# Mutating a minibinder against a Geodermatophilaceae endonuclease/exonuclease/phosphatase family protein

The surface covered by the starting binder is a largely hydrophobic β-strand, together with the helix and loops beside it. It belongs to an endonuclease/exonuclease/phosphatase family protein from Geodermatophilaceae, of which the sequence below may be a single domain. An accessible strand offers a partner both backbone groups for hydrogen bonding and side chains to pack against.

Target: MALYTAKFPGSRSYEAEIDRAVDWIEAASGEGPVVLAGDFNSPITTTQKQYDQVARRLDNLGLVDVYRTARDLEHGEPPVEATYYHHRRRERGFHIDHIWLPADWADGAKVDVGDFDTWIAPGLSDHVPVTAHLDDSRFMATL

Starting minibinder, 64 residues: RNRFTFILLNPSDGSPRRFTLDLDDDEELPDSIPIRRSASSGRIDVRVRNPDGSTASFVLDIDR

Predicted starting complex, target first:
């Protein structure tokens, strides 16, 4: 059956879901490496200010946004690529998909963001992939 | 050795999802899009179907 997706009136806010995930990471500190990835929907529904507060919490836990690290973006600097295109329109791009991972994994990492012409224009999705390429040597040192 | 906790933030179902992943395993995610991993590359492909029918993809590729 194809109807396992549901939109509810009064759906829980992205902010509340992000907070729950971060609370869970904080409660589980010391249990090993963590990667948090997904759709943060900022700044569409979660404001940039609210996202910045989340980012500081994740940074205090030793995580970094690997895209921002790979692009050498200081906190508060705007992203240079979109990950989502509202109604699949090129001029309606937003960067709302993020990968947060341990800071020592991000050293030397490279990030690719899919382009509009490959993923959006053909109608495959309204999001493009975000790919993090990590240096395997950090797993040997960390574990 | 290469185990980590992967937390997927999927706003459309209202709850984050948690997985324990091993980069050397070939494993499928429950109730969403299967993850395929190459042990030689350390890559993780995560594709998630949103409730509105769209697909988001997150790829974690770890070079040796």
């Amino acid at each position: 059956m194809a109807l396992y997706t549901a939109k509810f009136p009064g759906s829980r806010s992205y902010e509340a879901e992000i907070d729950r995930a971060v609370d869970w990471i904080e409660a589980a500190s010391g249990e090993g490496p963590v990667v948090l990835a997904g759709d943060f929907n900022s700044p569409i529904t979660t404001t940039q200010k609210q996202y910045d507060q989340v980012a500081r919490r994740l940074d205090n836990l030793g995580l970094v946004d690997v895209y921002r690290t790979a692009r050498d973006l200081e906190h508060g600097e705007p992203p240079v690529e979109a990950t989502y295109y509202h109604h699949r329109r090129r001029e309606r791009g937003f960067h709302i998909d993020h990968i947060w991972l341990p800071a020592d994994w991000a050293d030397g990492a490279k990030v690719d963001v899919g382009d509009f012409d490959t993923w959006i224009a053909p109608g495959l999705s309204d999001h493009v992939p975000v790919t993090a390429h990590l240096d395997d040597s950090r797993f040997m040192a960390t574990l | 050795r290469n185990r980590f906790t992967f937390i997927l933030l999927n706003p459309s179902d209202g709850s984050p999802r948690r997985f324990t992943l091993d980069l050397d395993d070939d494993e499928e995610l429950p109730d969403s899009i299967p993850i395929r991993r190459s042990a030689s590359s350390g890559r993780i492909d995560v594709r998630v179907r949103n409730p509105d029918g769209s697909t988001a993809s997150f790829v974690l590729d770890i070079d040796r």

The binder's first strand pairs with the target through backbone hydrogen bonds from binder T5, I7 and L9 to the target segment between P33 and D39. Binder P16 and R18 rest on the neighboring target helix, around R20, A21 and W24.

All structures and changes in binding described here are computational predictions, not measurements. Each mutant is compared with the parent sequence, meaning the best design so far, and replaces it only by ranking higher.

## P34Q

Predicted affinity rises sharply with P34Q, in the binder's third strand. The proline has no stable contact with the target, whereas the glutamine lies against target P129 and T131 and hydrogen bonds to T131.

Proline lacks a backbone NH and fits poorly within a β-strand, so replacing it plausibly helps this strand engage the target. The binder also adopts a different pose, and the gain may therefore reflect much more than the glutamine's own contacts. P34Q becomes part of the parent sequence.

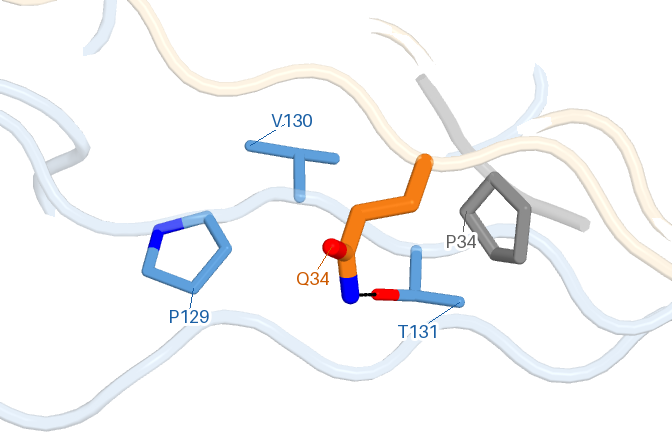
P34Q, with the old binder laid onto the new pose, showing the old side chain in gray, the new one in orange and target P129, V130 and T131 in blue. Dashes in these pictures mark polar contacts in a single prediction; a bond that most other predictions lack is treated as absent in the text.

## D31P

The mutation D31P, earlier in the third strand, is predicted to be strongly deleterious. Both aspartate and proline form a backbone hydrogen bond with target L134, and the losses appear elsewhere: binder L9 and N10 lose contact with target E17, and binder I35 with target D97. Proline may distort the strand and disturb the wider fit, although the local contacts do not show this. The parent keeps D31.

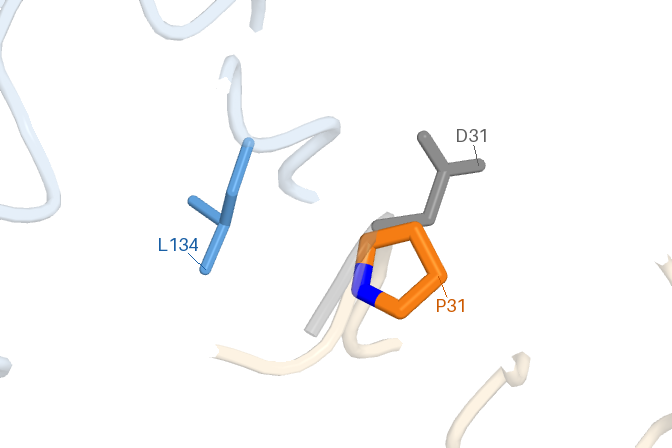
D31P beside target L134.

## L9F

L9F, in the first strand, is predicted to be neutral. Leucine sits among target E17, I18, L36 and F40, with a backbone hydrogen bond to A37. Phenylalanine retains these, reaches target Y14 and adds a backbone bond to D39. Binder T5 and S12 also gain contacts, while binder N10 loses its hydrogen bond to target E17. The pocket appears to accept a larger hydrophobe without rewarding it, and L9 stays.

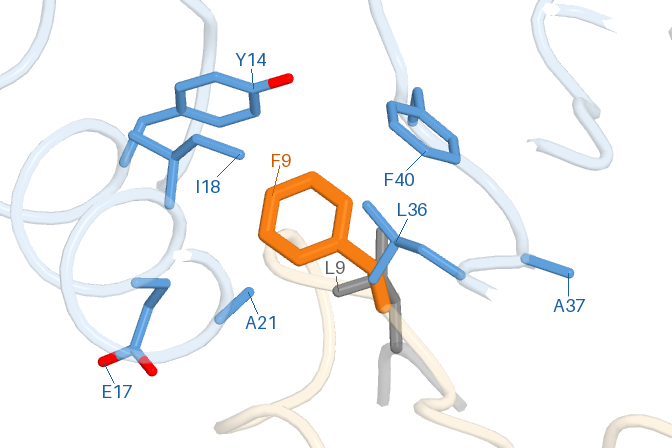
L9F among target residues including Y14, E17, I18, L36 and F40.

## R37N

The third-strand mutant R37N ranks about level with the parent sequence. Arginine forms a salt bridge with target D39 and leans on H127. Asparagine keeps the H127 contact, hydrogen bonds to D39 and makes a backbone hydrogen bond to target S125. Neutral polar interactions can apparently stand in for the charge pair. The mutation is not carried forward.

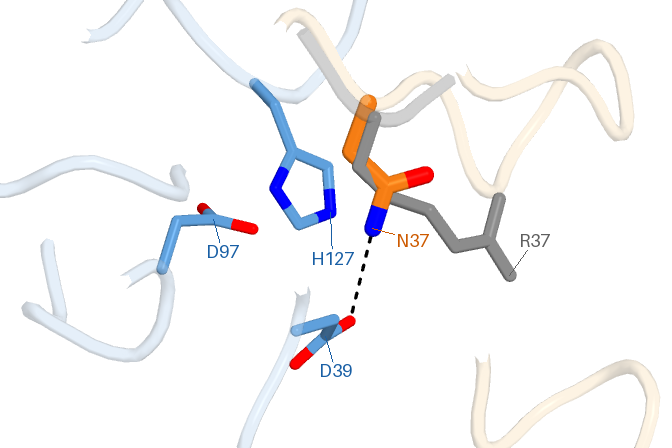
R37N near target D39, D97 and H127.

## F6Q

With F6Q, in the first strand, predicted affinity falls steeply. Phenylalanine covers target V35 and A37, but the mutant cannot be placed on the target with any confidence, so its contacts are unknown. A likely cause is that these nonpolar target side chains offer an amide no hydrogen bonds to replace those it makes with water. The mutant is discarded.

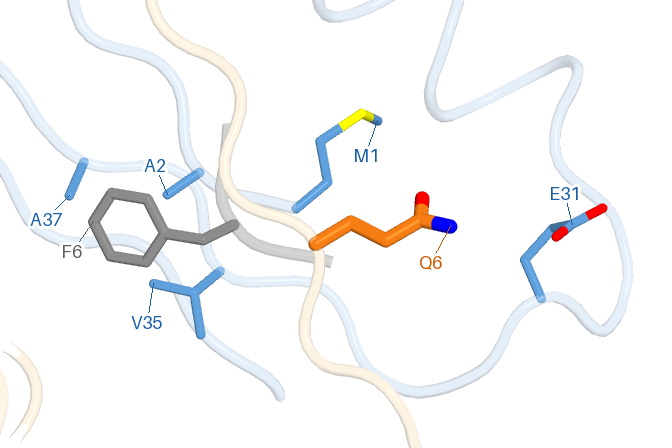
F6Q with target M1, A2, E31, V35 and A37.

## F6M

F6M, at the same position, leaves predicted affinity essentially unchanged. Methionine still touches target V35, though not A37. Elsewhere, target G38 trades a contact with binder I35 for one with L9, and binder R36 loses target W119. Methionine and glutamine are similar in size and flexibility, so their different outcomes suggest that position 6 needs hydrophobicity more than an aromatic ring. F6 is retained.

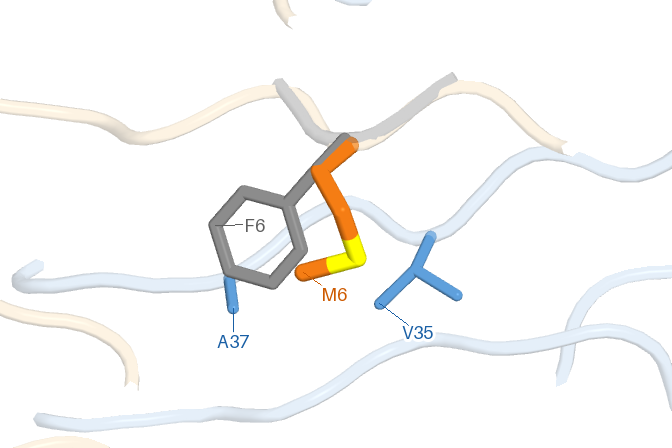
F6M next to target V35 and A37.

## I35N

The third-strand mutation I35N is predicted to impair binding severely. Isoleucine nestles against target G38, D97 and I99 while its backbone pairs with V130. Asparagine holds no lasting contact, and the pose shifts. Binder L23, T55 and S57 find new contacts, while binder E28 and L29 leave target F139 and W105, respectively.

Isoleucine is nonpolar and favors β-structure, and asparagine shares neither property. Position 35 therefore seems to anchor the third strand, and the parent keeps I35.

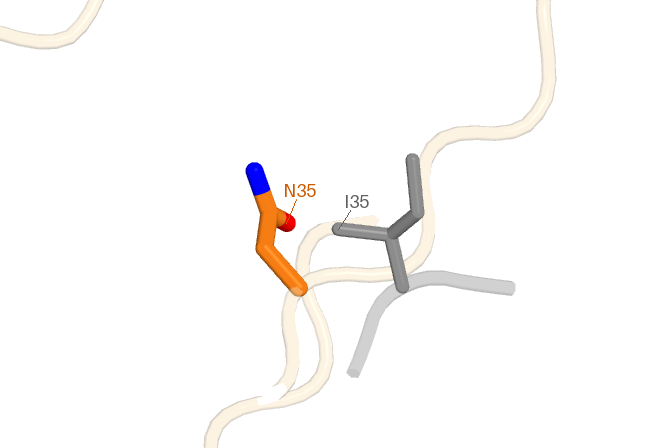
I35N, with the old binder laid onto the new pose.

## P11G and R36H

Together, P11G in the loop after the first strand and R36H in the third strand are predicted to improve binding. Proline 11 rests on target Y14, whereas glycine uses its backbone to hydrogen bond with target E17, N41 and D39. Binder L9 also gains a backbone bond to D39. At position 36, histidine preserves arginine's contacts with target W119 and P129, adds H127 and V128, and hydrogen bonds to the H127 backbone.

Glycine may let the loop settle closer, and the compact histidine ring may fit the target loop better, but their contributions cannot be separated. Both enter the parent sequence.

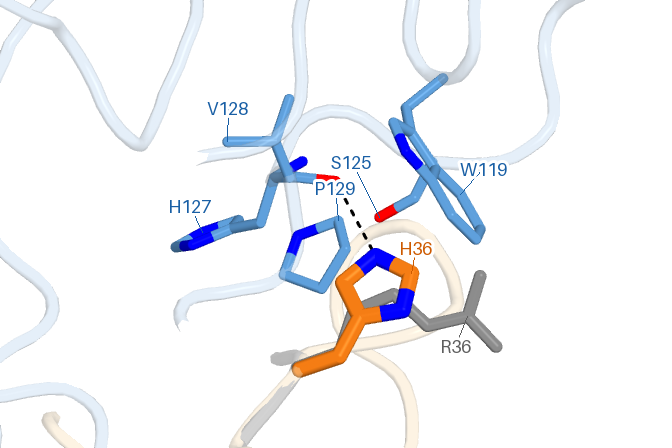
R36H with target W119, S125, H127, V128 and P129.

## I33L

I33L, in the third strand, has no appreciable predicted effect. Either isomer contacts target V35 and pairs with the backbone of A132, although binder I35 loses a contact with target A37 in the mutant. Moving the branch point of an equally large hydrophobe seems to be tolerated. I33 remains in place.

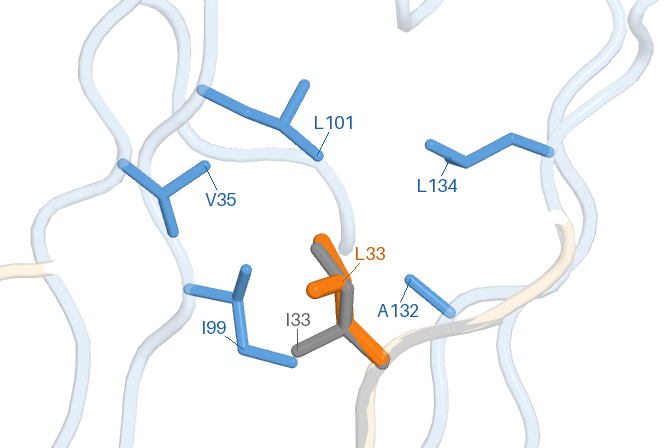
I33L among target V35, I99, L101, A132 and L134.

## P16N and I33V

The double mutant carrying P16N, in the loop before the second strand, and I33V, in the third strand, ranks lower than the parent sequence. Proline lies along the target helix at E17, R20, A21 and W24, while asparagine only grazes E17 and A21. Valine keeps the backbone bond to target A132 but contacts I99 in place of V35.

The pose shifts, with binder A39 reaching target S125 and binder L9, N10 and G11 all losing target E17. Removing the proline ring from the helix is a plausible cause, but the smaller valine may also contribute. Neither mutation is kept.

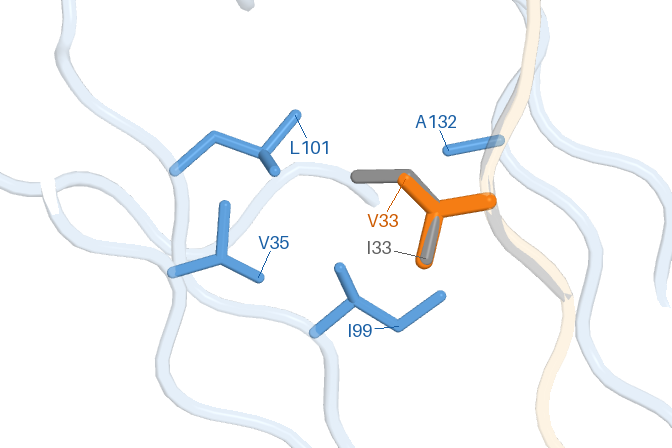
I33V with target V35, I99, L101 and A132.

## P30I

The predicted effect of P30I, near the start of the third strand, is positive. Both residues contact target W105 and L134. Farther along, binder I33 gains target I99, binder I35 gains H98, and binder D31 comes near the like-charged target D136. Meanwhile, binder F4, F6 and G11 lose contacts with target V35, A37 and N41, respectively.

These mixed changes give no simple explanation. Isoleucine may support a more regular strand while still suiting the hydrophobic patch. The parent sequence now includes P30I.

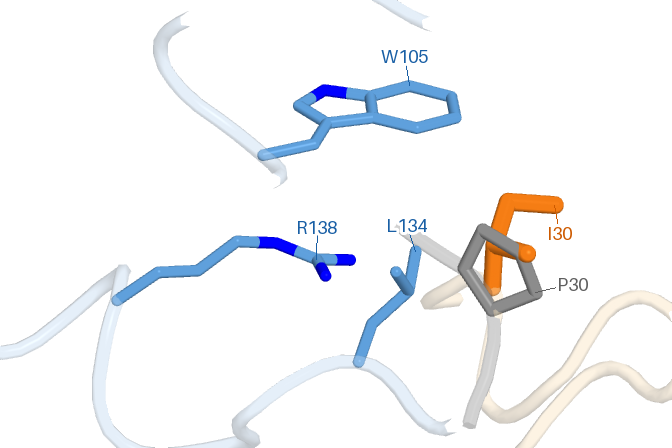
P30I beside target W105, L134 and R138.

## D31P in the I30 background

Made next to the new isoleucine, D31P ranks far lower than the parent sequence. The backbone bond to target L134 again survives, and the close approach to the negative charge of target D136 is removed, yet binder I33 loses target I99. That loss hardly accounts for so large a penalty. The same outcome in two backgrounds suggests that proline's constrained backbone suits this strand position poorly, and D31 stays.

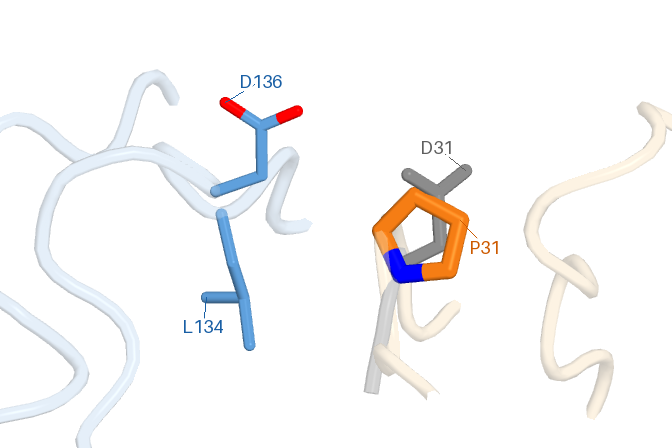
D31P near target L134 and D136.

## R3L

Predicted affinity holds steady with R3L, near the beginning of the first strand. Arginine and leucine alike only brush the target loop formed by E31, G32 and P33. With so little contact, the difference between a charged and a nonpolar side chain probably counts for little. The parent is unchanged.

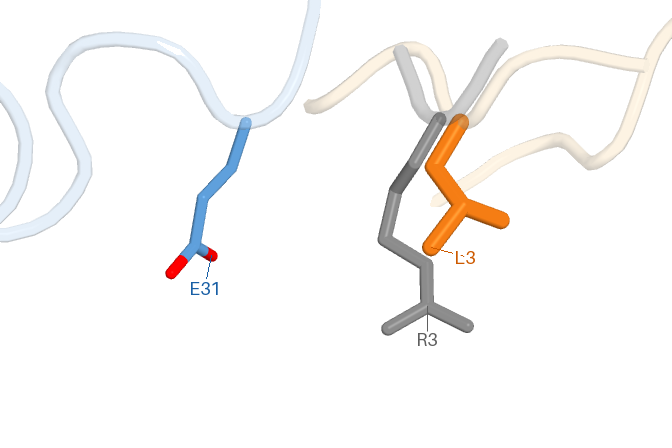
R3L near target E31.

## R49N

In the fourth strand, R49N is predicted to be neutral. Arginine forms a salt bridge with target D136, while the shorter asparagine has no persistent target contact. Surface charge pairs often contribute little because water solvates the separated charges well, which may be the case here. The parent retains R49.

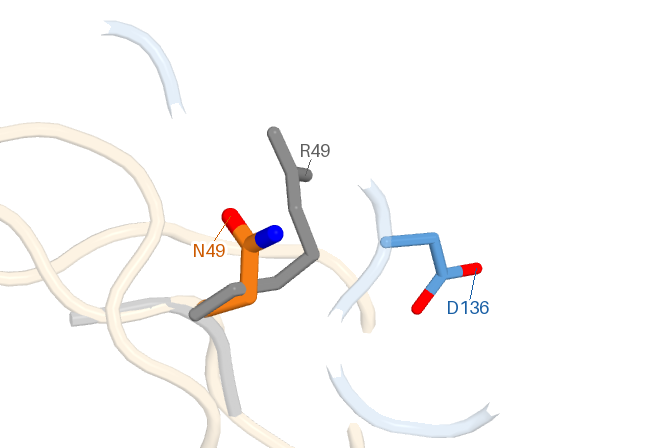
R49N with target D136.

## L29R

L29R, at the start of the third strand, ranks about the same as the parent sequence. Leucine touches target F139, whereas arginine lies against D136 and forms a salt bridge with it. The hydrophobic contact and the charge pair may be of similar value, or both may be minor. The mutation is not adopted.

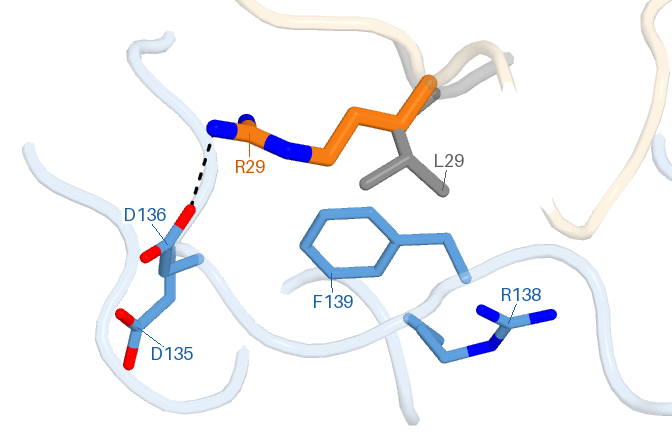
L29R beside target D135, D136, R138 and F139.

## L29R and I35V

Combining L29R with I35V, both in the third strand, makes little difference to predicted binding. Here arginine keeps leucine's contact with target F139 while forming the salt bridge to D136. Valine preserves the backbone bond to target V130 and the packing against G38 and I99, gains A37, and gives up packing against D97, H98 and V130.

Since L29R alone is neutral, valine appears to be tolerated. Unlike asparagine, it shares isoleucine's nonpolar, β-branched character. Neither mutation is carried forward.

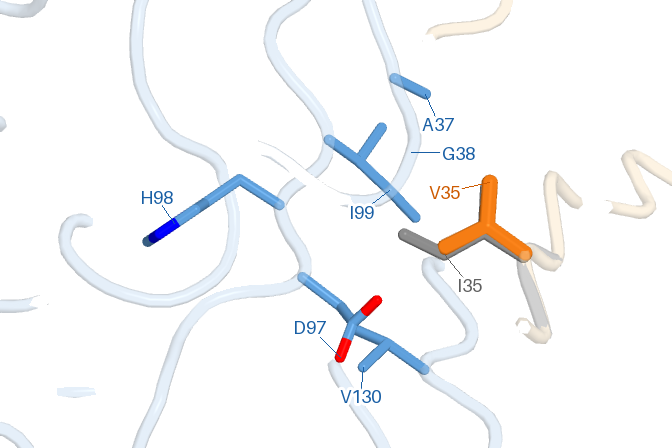
I35V among target A37, G38, D97, H98, I99 and V130.

## D31K

The third-strand charge reversal D31K is predicted to be neutral. Lysine maintains the backbone bond to target L134 and turns the like-charge approach to target D136 into a salt bridge. Charge thus seems unimportant here, supporting the inference that D31P suffers from proline's backbone rather than from the loss of aspartate. D31 is kept.

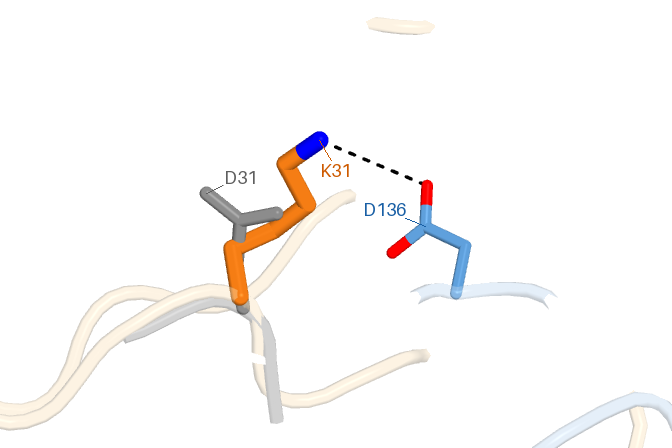
D31K next to target D136.

## S38G

S38G, toward the end of the third strand, neither raises nor lowers predicted affinity appreciably. Serine and glycine each make only glancing contact with target S125, and binder L9 loses target I18 at no evident cost. The serine side chain appears to add little to the interface, and the parent sequence stands.

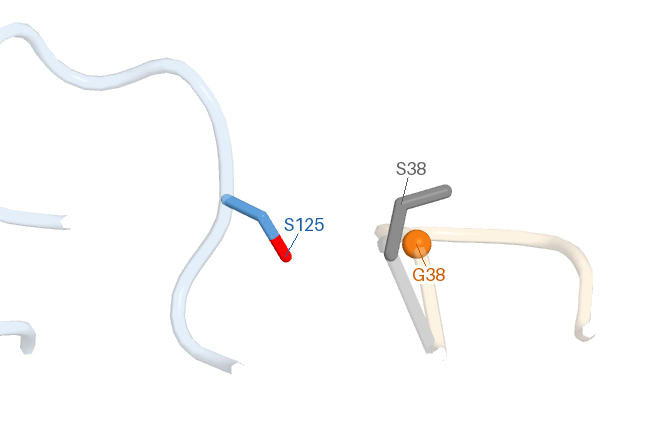
S38G near target S125.

## The resulting design

The best design overall carries P11G, P30I, P34Q and R36H. It ranks far higher than the starting design, and its interface is predicted with confidence.

Final sequence: RNRFTFILLNGSDGSPRRFTLDLDDDEELIDSIQIHRSASSGRIDVRVRNPDGSTASFVLDIDR

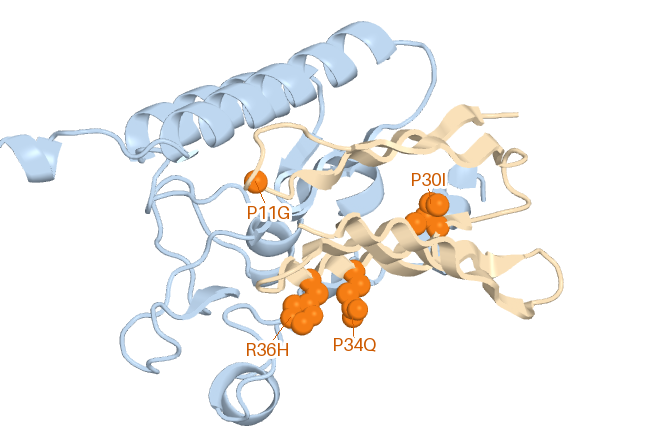
The whole final complex, with the target in pale blue, the binder in pale orange and the side chains that differ from the start as orange spheres.

## What this target wants from a binder

The predictions favor a binder that pairs with two target strands. The binder's first strand follows target P33 to D39 through T5, I7 and L9, and its third strand follows target V130 to L134 through D31, I33 and I35.

Along these strands, the favored anchors are hydrophobic: phenylalanine or methionine at binder position 6, leucine or phenylalanine at 9, isoleucine at 30, isoleucine or leucine at 33, and isoleucine or probably valine at 35. Binder F4 and I7 also make nonpolar contacts, although no mutant tests them. Polar residues are favored where they find hydrogen bond partners, as binder Q34 does at target T131 and binder H36 at target H127. The evidence for H36 is shared with G11, and the case for keeping binder P16 against the target helix likewise rests on a double mutant.

The predictions disfavor polar amides at binder positions 6 and 35, and proline at third-strand positions 30, 31 and 34. They are largely indifferent to salt bridges with target D39 or D136 and to the substitutions at peripheral binder positions 3 and 38. Predicted affinity for this surface appears to depend mainly on regular strand pairing supported by nonpolar packing.